# A minibinder for a DUF7660 protein

The target was a DUF7660 domain-containing protein from Paenibacillaceae.

Target sequence: MNIHDKLANVKDVEGFISFIYALAEDLEQNPSQWANTDLTDYLNGIASWVEDRYELIEESKEEFSENINWNSIATILFVGSRYE

Starting binder: MNYEGYSKKDIEFARKLAEKLAEMAFGESLEDILSFAKSKLKKVLTEKYVNQSLKFTAEAINYVMGDDSLSEKEKKEKMAELIMNHILRRIKRQ

Here is the predicted structure of the unmutated complex.
Amino acid sequence: MNIHDKLANVKDVEGFISFIYALAEDLEQNPSQWANTDLTDYLNGIASWVEDRYELIEESKEEFSENINWNSIATILFVGSRYE
Amino acid sequence: MNYEGYSKKDIEFARKLAEKLAEMAFGESLEDILSFAKSKLKKVLTEKYVNQSLKFTAEAINYVMGDDSLSEKEKKEKMAELIMNHILRRIKRQ
Repeated sequence: MNIHDKLANVKDVEGFISFIYALAEDLEQNPSQWANTDLTDYLNGIASWVEDRYELIEESKEEFSENINWNSIATILFVGSRYE
Repeated sequence: MNYEGYSKKDIEFARKLAEKLAEMAFGESLEDILSFAKSKLKKVLTEKYVNQSLKFTAEAINYVMGDDSLSEKEKKEKMAELIMNHILRRIKRQ
């Protein structure tokens, strides 16, 4: 199961824990898939992605204030590896 | 958006580019729009921020063009506002 499929299947805290261990392994095994390997770039990637969605998509304003779940947290941590 | 803290030159650049891209959305392919945007943005943004701004521009165009409740004039104004504000935020952050 690739990392994208694992992300899609995160539904609860145990899925989230498993996913984060997989994401750490993804850095070691697939570094060329990571746009942001420096910690500052990774954190800025997270912030930039959330900001862009929050400003663009009206539904995301409610999602990011009211409806955060384990899948949304995992998604944010994943996009920090990719968003450039 | 409050433009306090942004230079007049940056506001003018971002507005002009955003308005041009919004106008192009009604006659040009997305590929041509993003190519034009890239040529202008690389003069003022880092490579990573150019990439983010191109993704944001594509998403803003798709999101606004898909809103059937908006007139063409309203779509152009909304796209330009979203894109302009994004460009300004990236200029300030770098």

Every structure and outcome here reflects a computer prediction of the interface, not a laboratory measurement.

## Position 90 on binder helix 4

The first variant was A18G/T46N/T57I/R90K. Binder R90 had formed salt bridges with target E51 and D52, while the other three residues had no steady target contact. The variant was predicted to bind more tightly and became the parent, the design on which further swaps were made. K90 kept only the D52 bridge, and binder H86 lost a hydrogen bond to D52. These contacts did not explain the gain, and no single swap could yet be credited.

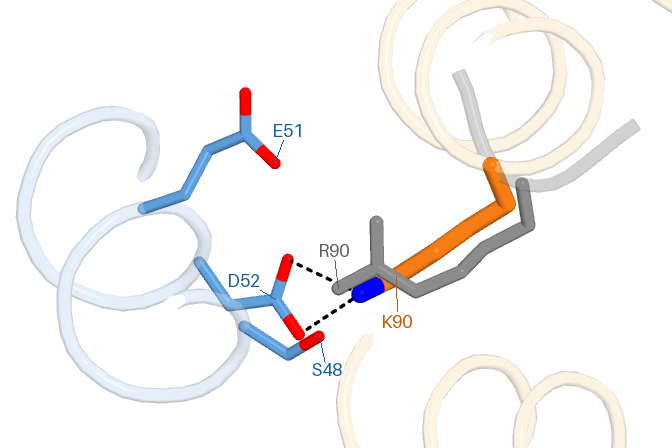
R90K near target S48, E51 and D52, with the old side chain in gray, the new one in orange and target residues in blue. These views use one predicted model apiece and draw its polar contacts as dashes; the description keeps to bonds found in a majority of the models.

K90P replaced the lysine that paired with target D52. Predicted binding was far weaker, and no reliable complex emerged. Proline has neither a charge nor a backbone NH, so it probably both removed the bridge and distorted helix 4.

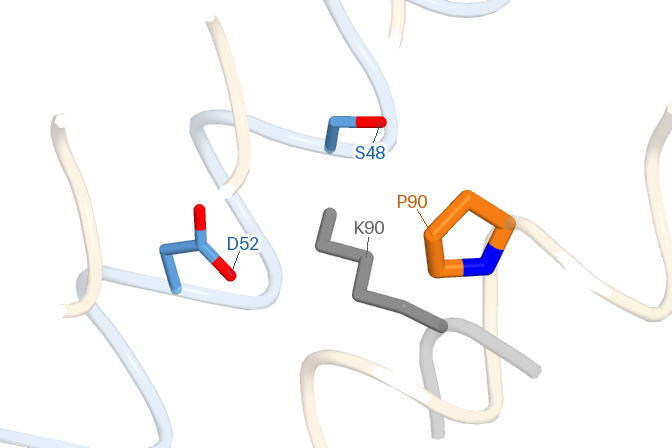
K90P beside target S48 and D52.

K90R returned arginine to that same D52-facing position. It was predicted to bind more weakly, and lysine stayed. R90 bridged target E51 and D52 and hydrogen-bonded to the backbone of target S48, but binder K48 traded its bridge with target E84 for one with D41. Extra local contacts thus need not improve a whole interface. This reversal also suggested that R90K had contributed to the earlier gain.

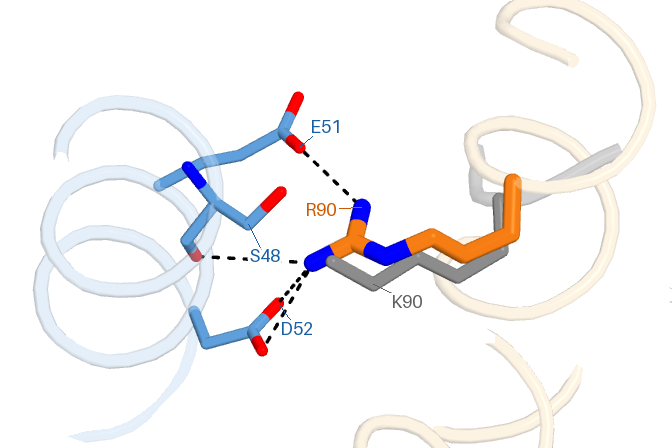
K90R with target S48, E51 and D52.

## Binder helices 3 and 4 along the target's acidic helix

Y49F removed the hydroxyl from a helix 3 tyrosine that only grazed target S48. Predicted binding was stronger, making this the new parent. F49 touched S48 just as lightly, so the contacts offered no explanation.

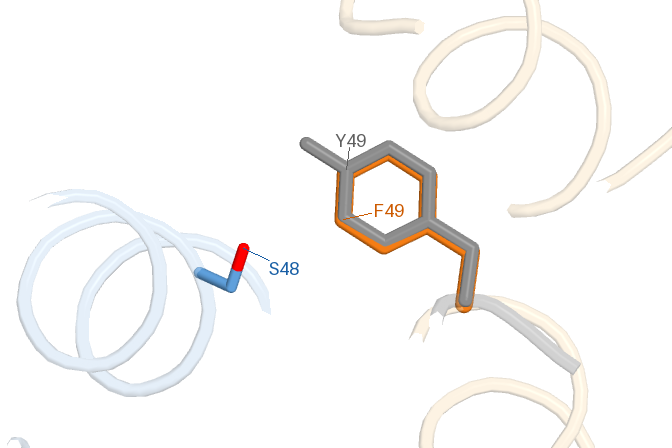
Y49F next to target S48.

E59K reversed the charge of a helix 3 residue that lightly brushed target L56. This variant was predicted to bind more tightly and was carried forward. K59 now lay against L56, binder Y63 gained contact with target L56 and E59, and binder F56 shifted from target D52 toward E55. Lysine likely suited the site twice over: its hydrocarbon stem could cover the leucine, and its charge complemented the nearby acids.

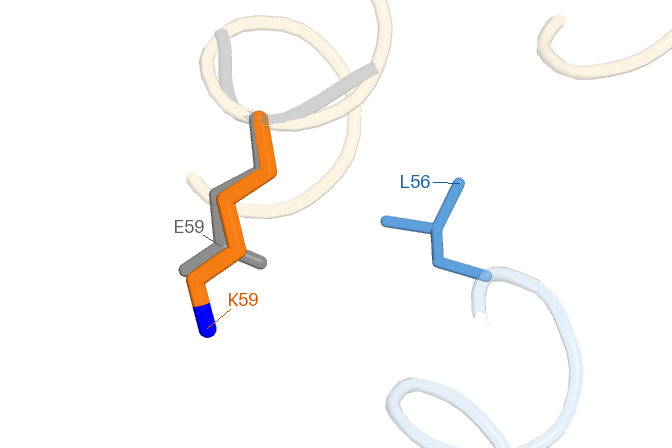
E59K beside target L56.

R93L replaced the helix 4 arginine that bridged target E51. Predicted binding became much weaker, so the parent stood. No dependable pose was found, suggesting that this charge pair helped anchor the end of the helix.

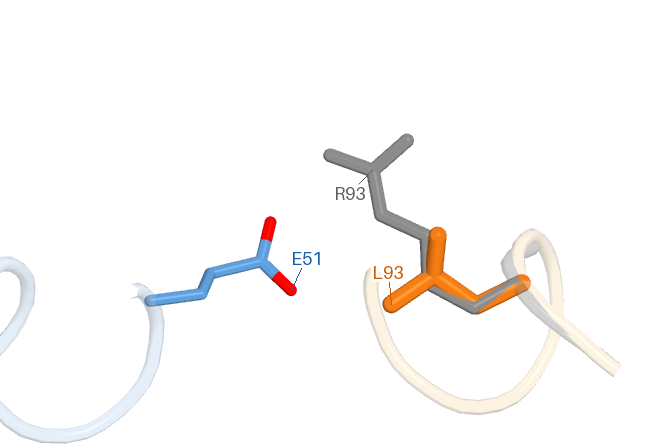
R93L near target E51, with the variant laid onto the parent's pose.

In K8E/F56R/L82V/H86A, binder K8 had made no steady contact, F56 had rested on target E55 and L56, L82 had lain against target L56 and E59, and H86 had hydrogen-bonded to target E55. The combination was predicted to bind far more weakly and was dropped. The model could not place it with confidence. Disturbing two hydrophobic partners of L56 was a plausible cause, though no swap was isolated.

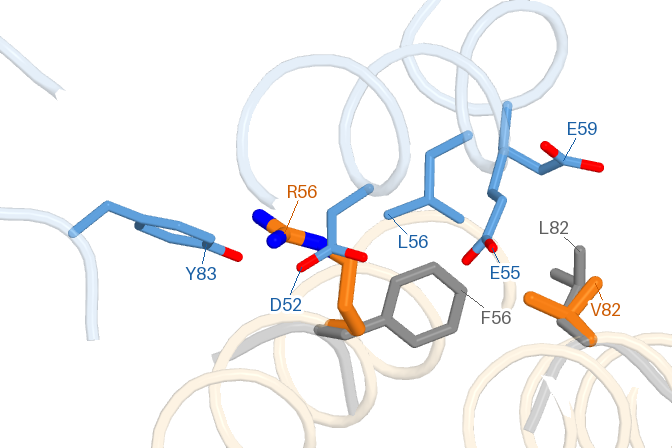
F56R and L82V among target D52, E55, L56, E59 and Y83, with the variant laid onto the parent's pose.

F56M changed only the ring that covered target E55 and L56. Predicted binding was weaker, and phenylalanine was retained. M56 still reached L56 but touched D52 instead of E55. A flexible chain probably filled this space less well than the flat phenyl ring.

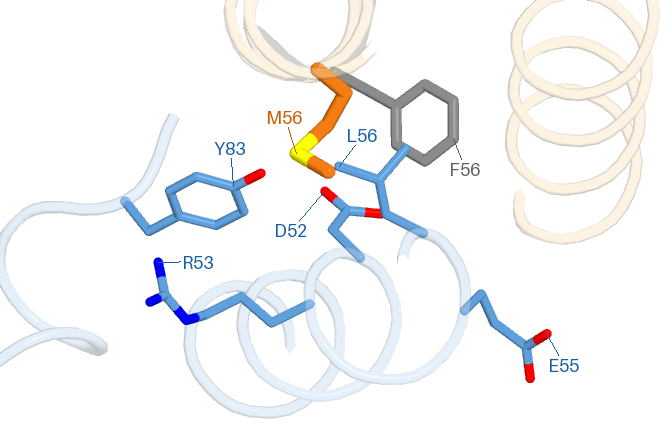
F56M amid target D52, R53, E55, L56 and Y83.

Q52S/A60F/Y63H/K90Y came next. Binder Q52 had hydrogen-bonded to target S48 and leaned on Y83 and E84, and binder A60 had grazed target L56. Binder Y63 had covered target L56, E59 and S60, while K90 had bridged target D52. With much weaker predicted binding, the variant was set aside. It had no credible pose; a shortened side chain at 52, crowding at 60 or the lost charge at 90 could each have contributed.

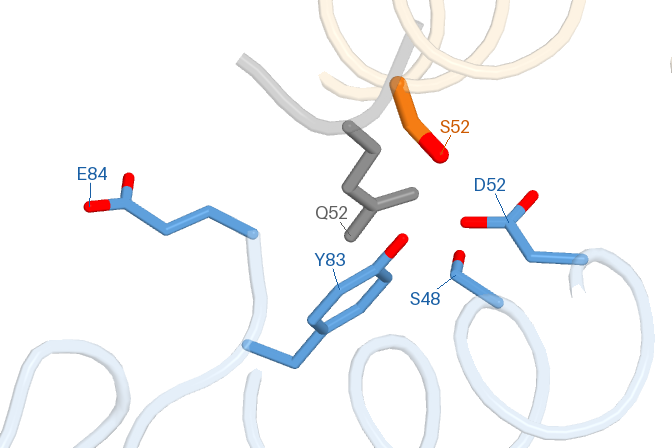
Q52S near target S48, D52, Y83 and E84.

## The patch around target L56

F49L/K59E/Y63Q/K78W altered binder F49, which brushed target S48; K59 and Y63, which both met target L56; and K78, which bridged target E59. It was predicted to bind much more weakly and was not kept. Binder E59 and Q63 still touched L56, but Q63 covered less than the ring had, and L49 and W78 made no steady contact. Losing two positive charges and adding an acid probably clashed with this negative surface.

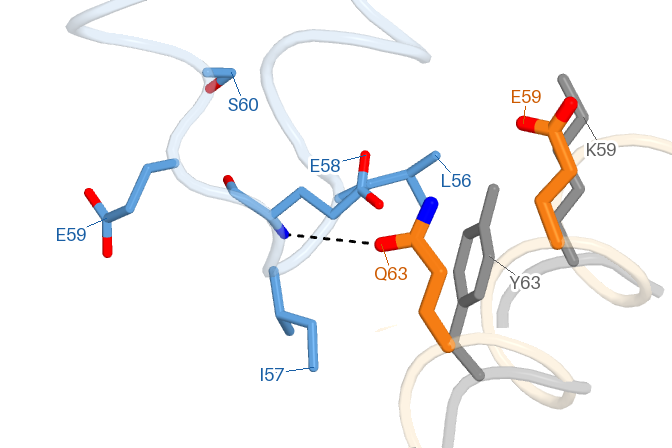
Y63Q and K59E along target L56, I57, E58, E59 and S60.

Y63F trimmed the hydroxyl from the ring spanning target L56, E59 and S60. Predicted binding was essentially unchanged, and the parent remained. F63 touched the same residues, implying that the hydroxyl added little.

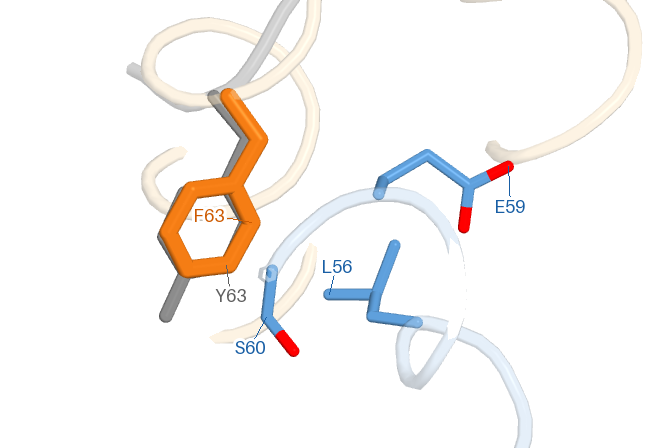
Y63F against target L56, E59 and S60.

K48H/F56W/Y63F/R93A combined that swap with changes to binder F56, on target E55 and L56, and binder R93, paired with target E51. It also replaced binder K48, which had hydrogen-bonded to target N36 and the A35 backbone, touched D41 and bridged E84. Predicted binding was far weaker, and the variant was discarded. The binder shifted: W56 spread across target E51, D52, E55 and L56, but H48 only skimmed target N44 and A93 had no steady partner. The larger ring apparently could not offset the loss of both charged anchors.

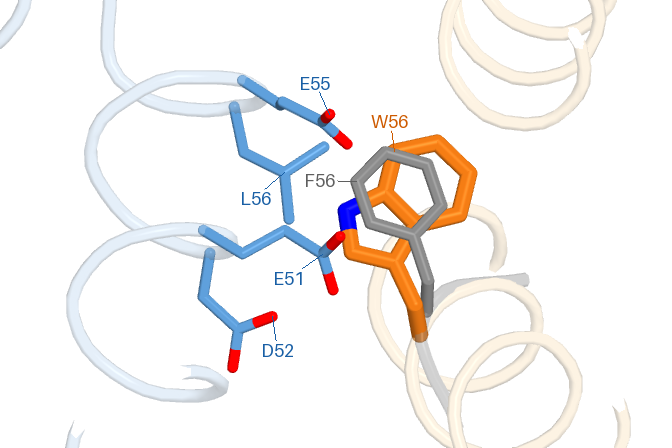
F56W with target E51, D52, E55 and L56, and the parent laid onto the new pose.

A60E put an acid where the binder's alanine had just reached target L56. The parent stayed, as this swap was predicted to bind far more weakly. E60 pressed on L56, but binder L82 lost its contact there and binder K78 lost its bridge to target E59. The longer, negative side chain likely displaced better partners.

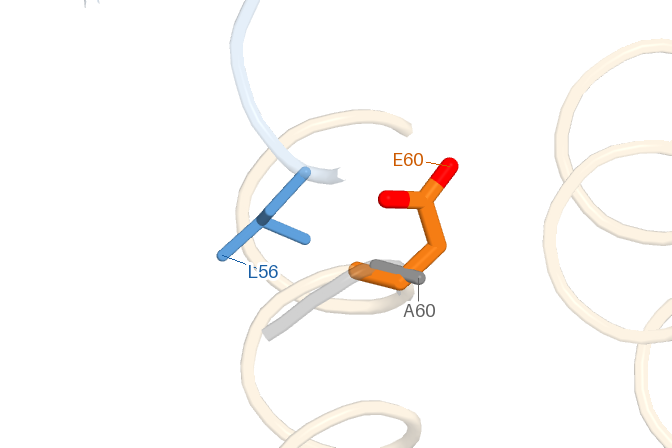
A60E beside target L56.

## Binder helix 4 and its neighbors on helix 3

K90R was tried again on the current parent, whose lysine still bridged target D52. Once more predicted binding was weaker, and lysine was kept. R90 reached both target E51 and D52, while binder K48 slipped off target D41. The preference therefore held in two backgrounds, although the contacts did not clearly explain it.

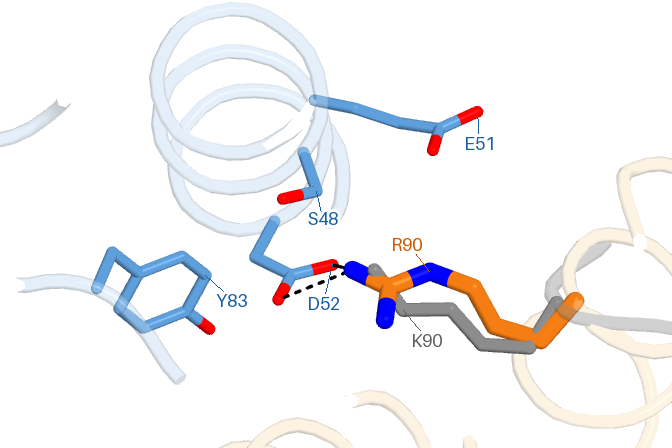
K90R among target S48, E51, D52 and Y83.

H86R replaced the binder histidine that hydrogen-bonded to target E55. It was predicted to bind much more weakly and was rejected. No trustworthy pose remained to inspect. Arginine may have been too long for the site, despite its complementary charge.

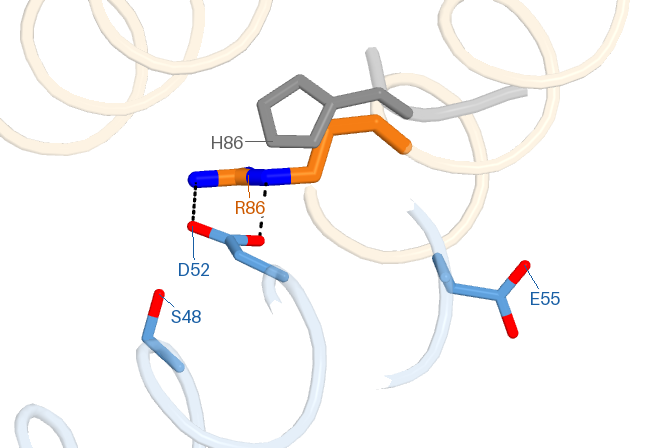
H86R near target S48, D52 and E55.

F56Y/K59F/Y63L/L82R changed four binder residues that all touched target L56. Far weaker predicted binding left the parent in place. Y56 and F59 kept contact with L56, but L63 hardly reached it. R82 turned to the backbone of target E55 and L56 and bridged E58, while binder H86 lost its bond to target E55. The new polar contacts probably did not repay the disrupted packing.

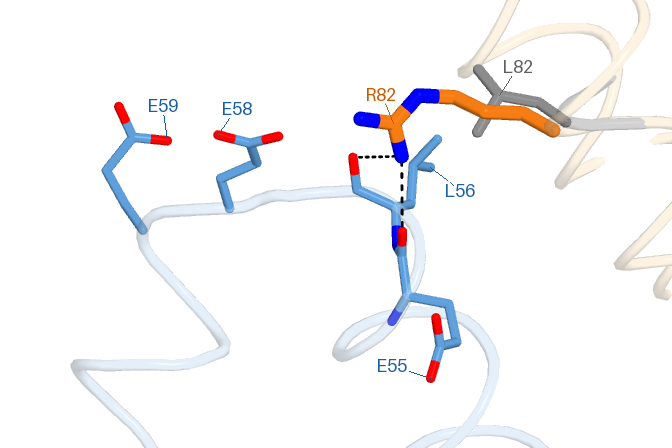
L82R with target E55, L56, E58 and E59.

K48I replaced the helix 3 lysine that engaged target A35, N36, D41 and E84. This single swap was predicted to bind far more weakly and was not adopted. The model found no convincing pose. Isoleucine can form neither side-chain hydrogen bonds nor salt bridges, so the tie to the target's loops was presumably lost.

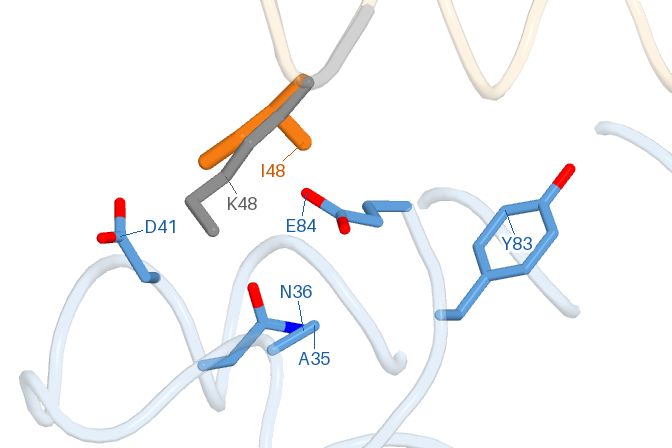
K48I near target A35, N36, D41, Y83 and E84, with the variant laid onto the parent's pose.

F49Q/F56L/A60L/L82M changed binder F49 and A60, in light contact with target S48 and L56 respectively, along with F56 and L82, both seated on target L56. Predicted binding was much weaker, and the parent was unchanged. The binder's new leucine at 56 touched only target D52, M82 kept only target E59, and L60 merely grazed target L56. Binder Y63 also left that leucine, suggesting that side-chain shape mattered as well as hydrophobicity.

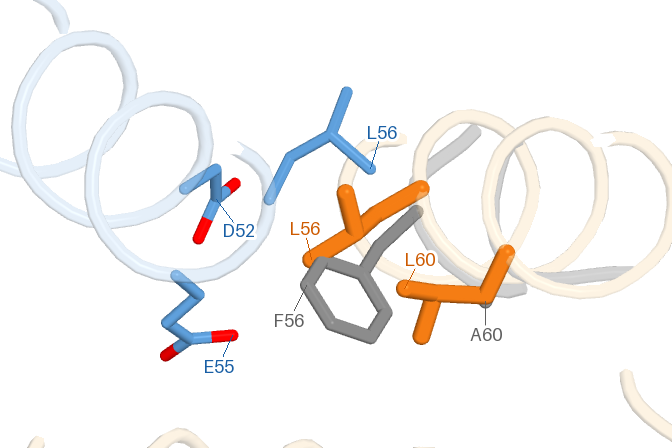
F56L and A60L near target D52, E55 and L56.

L82S shortened the binder leucine that lay on target L56 and E59. It was predicted to bind far more weakly and was not retained. S82 scarcely touched target E55 and L56, the pose moved, and distant binder K48 lost its hydrogen bonds to target A35 and N36. The leucine probably helped seat the entire binder.

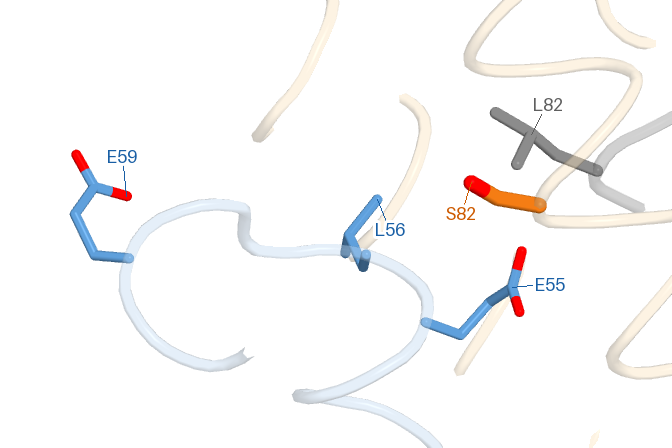
L82S beside target E55, L56 and E59.

## The whole interface

The best design carried A18G/T46N/Y49F/T57I/E59K/R90K. Its modelled interface was confident, and it was predicted to bind far more tightly than the starting binder.

Final binder: MNYEGYSKKDIEFARKLGEKLAEMAFGESLEDILSFAKSKLKKVLNEKFVNQSLKFIAKAINYVMGDDSLSEKEKKEKMAELIMNHILRKIKRQ

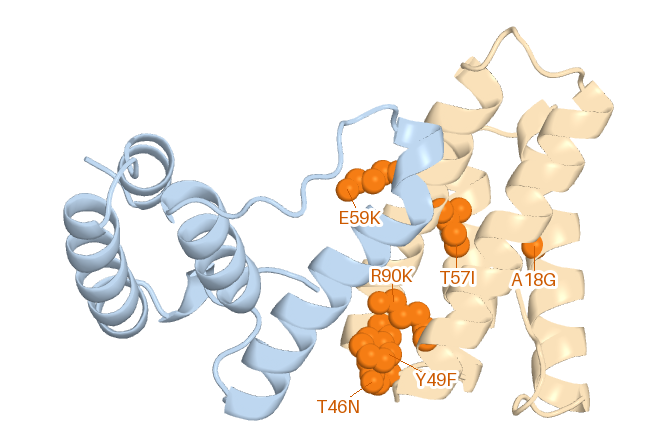
The final complex, with the target in pale blue, the binder in pale orange and side chains that differ from the start as orange spheres.

The predictions favored a hydrophobic cover over target L56, flanked by positive charges. On the binder, that meant phenylalanine at 56, leucine at 82, tyrosine or phenylalanine at 63, lysine at 59 and a small alanine at 60. Binder K48 held the target's loops, where N51, Q52 and K55 also met target E84. Along helix 4, K78, R89, K90 and R93 paired with target E59, E55, D52 and E51 respectively, and H86 hydrogen-bonded to E55. Phenylalanine was also preferred to tyrosine at binder position 49, for reasons the contacts did not reveal.

The predictions disfavored acids at binder positions 59 and 60, hydrophobic replacements for K48 or R93, serine at 82 and proline at 90. Positive charge alone was not enough: arginine fared worse than histidine at 86 and lysine at 90, so each side chain apparently had to fit its site as well as complement the target's charge.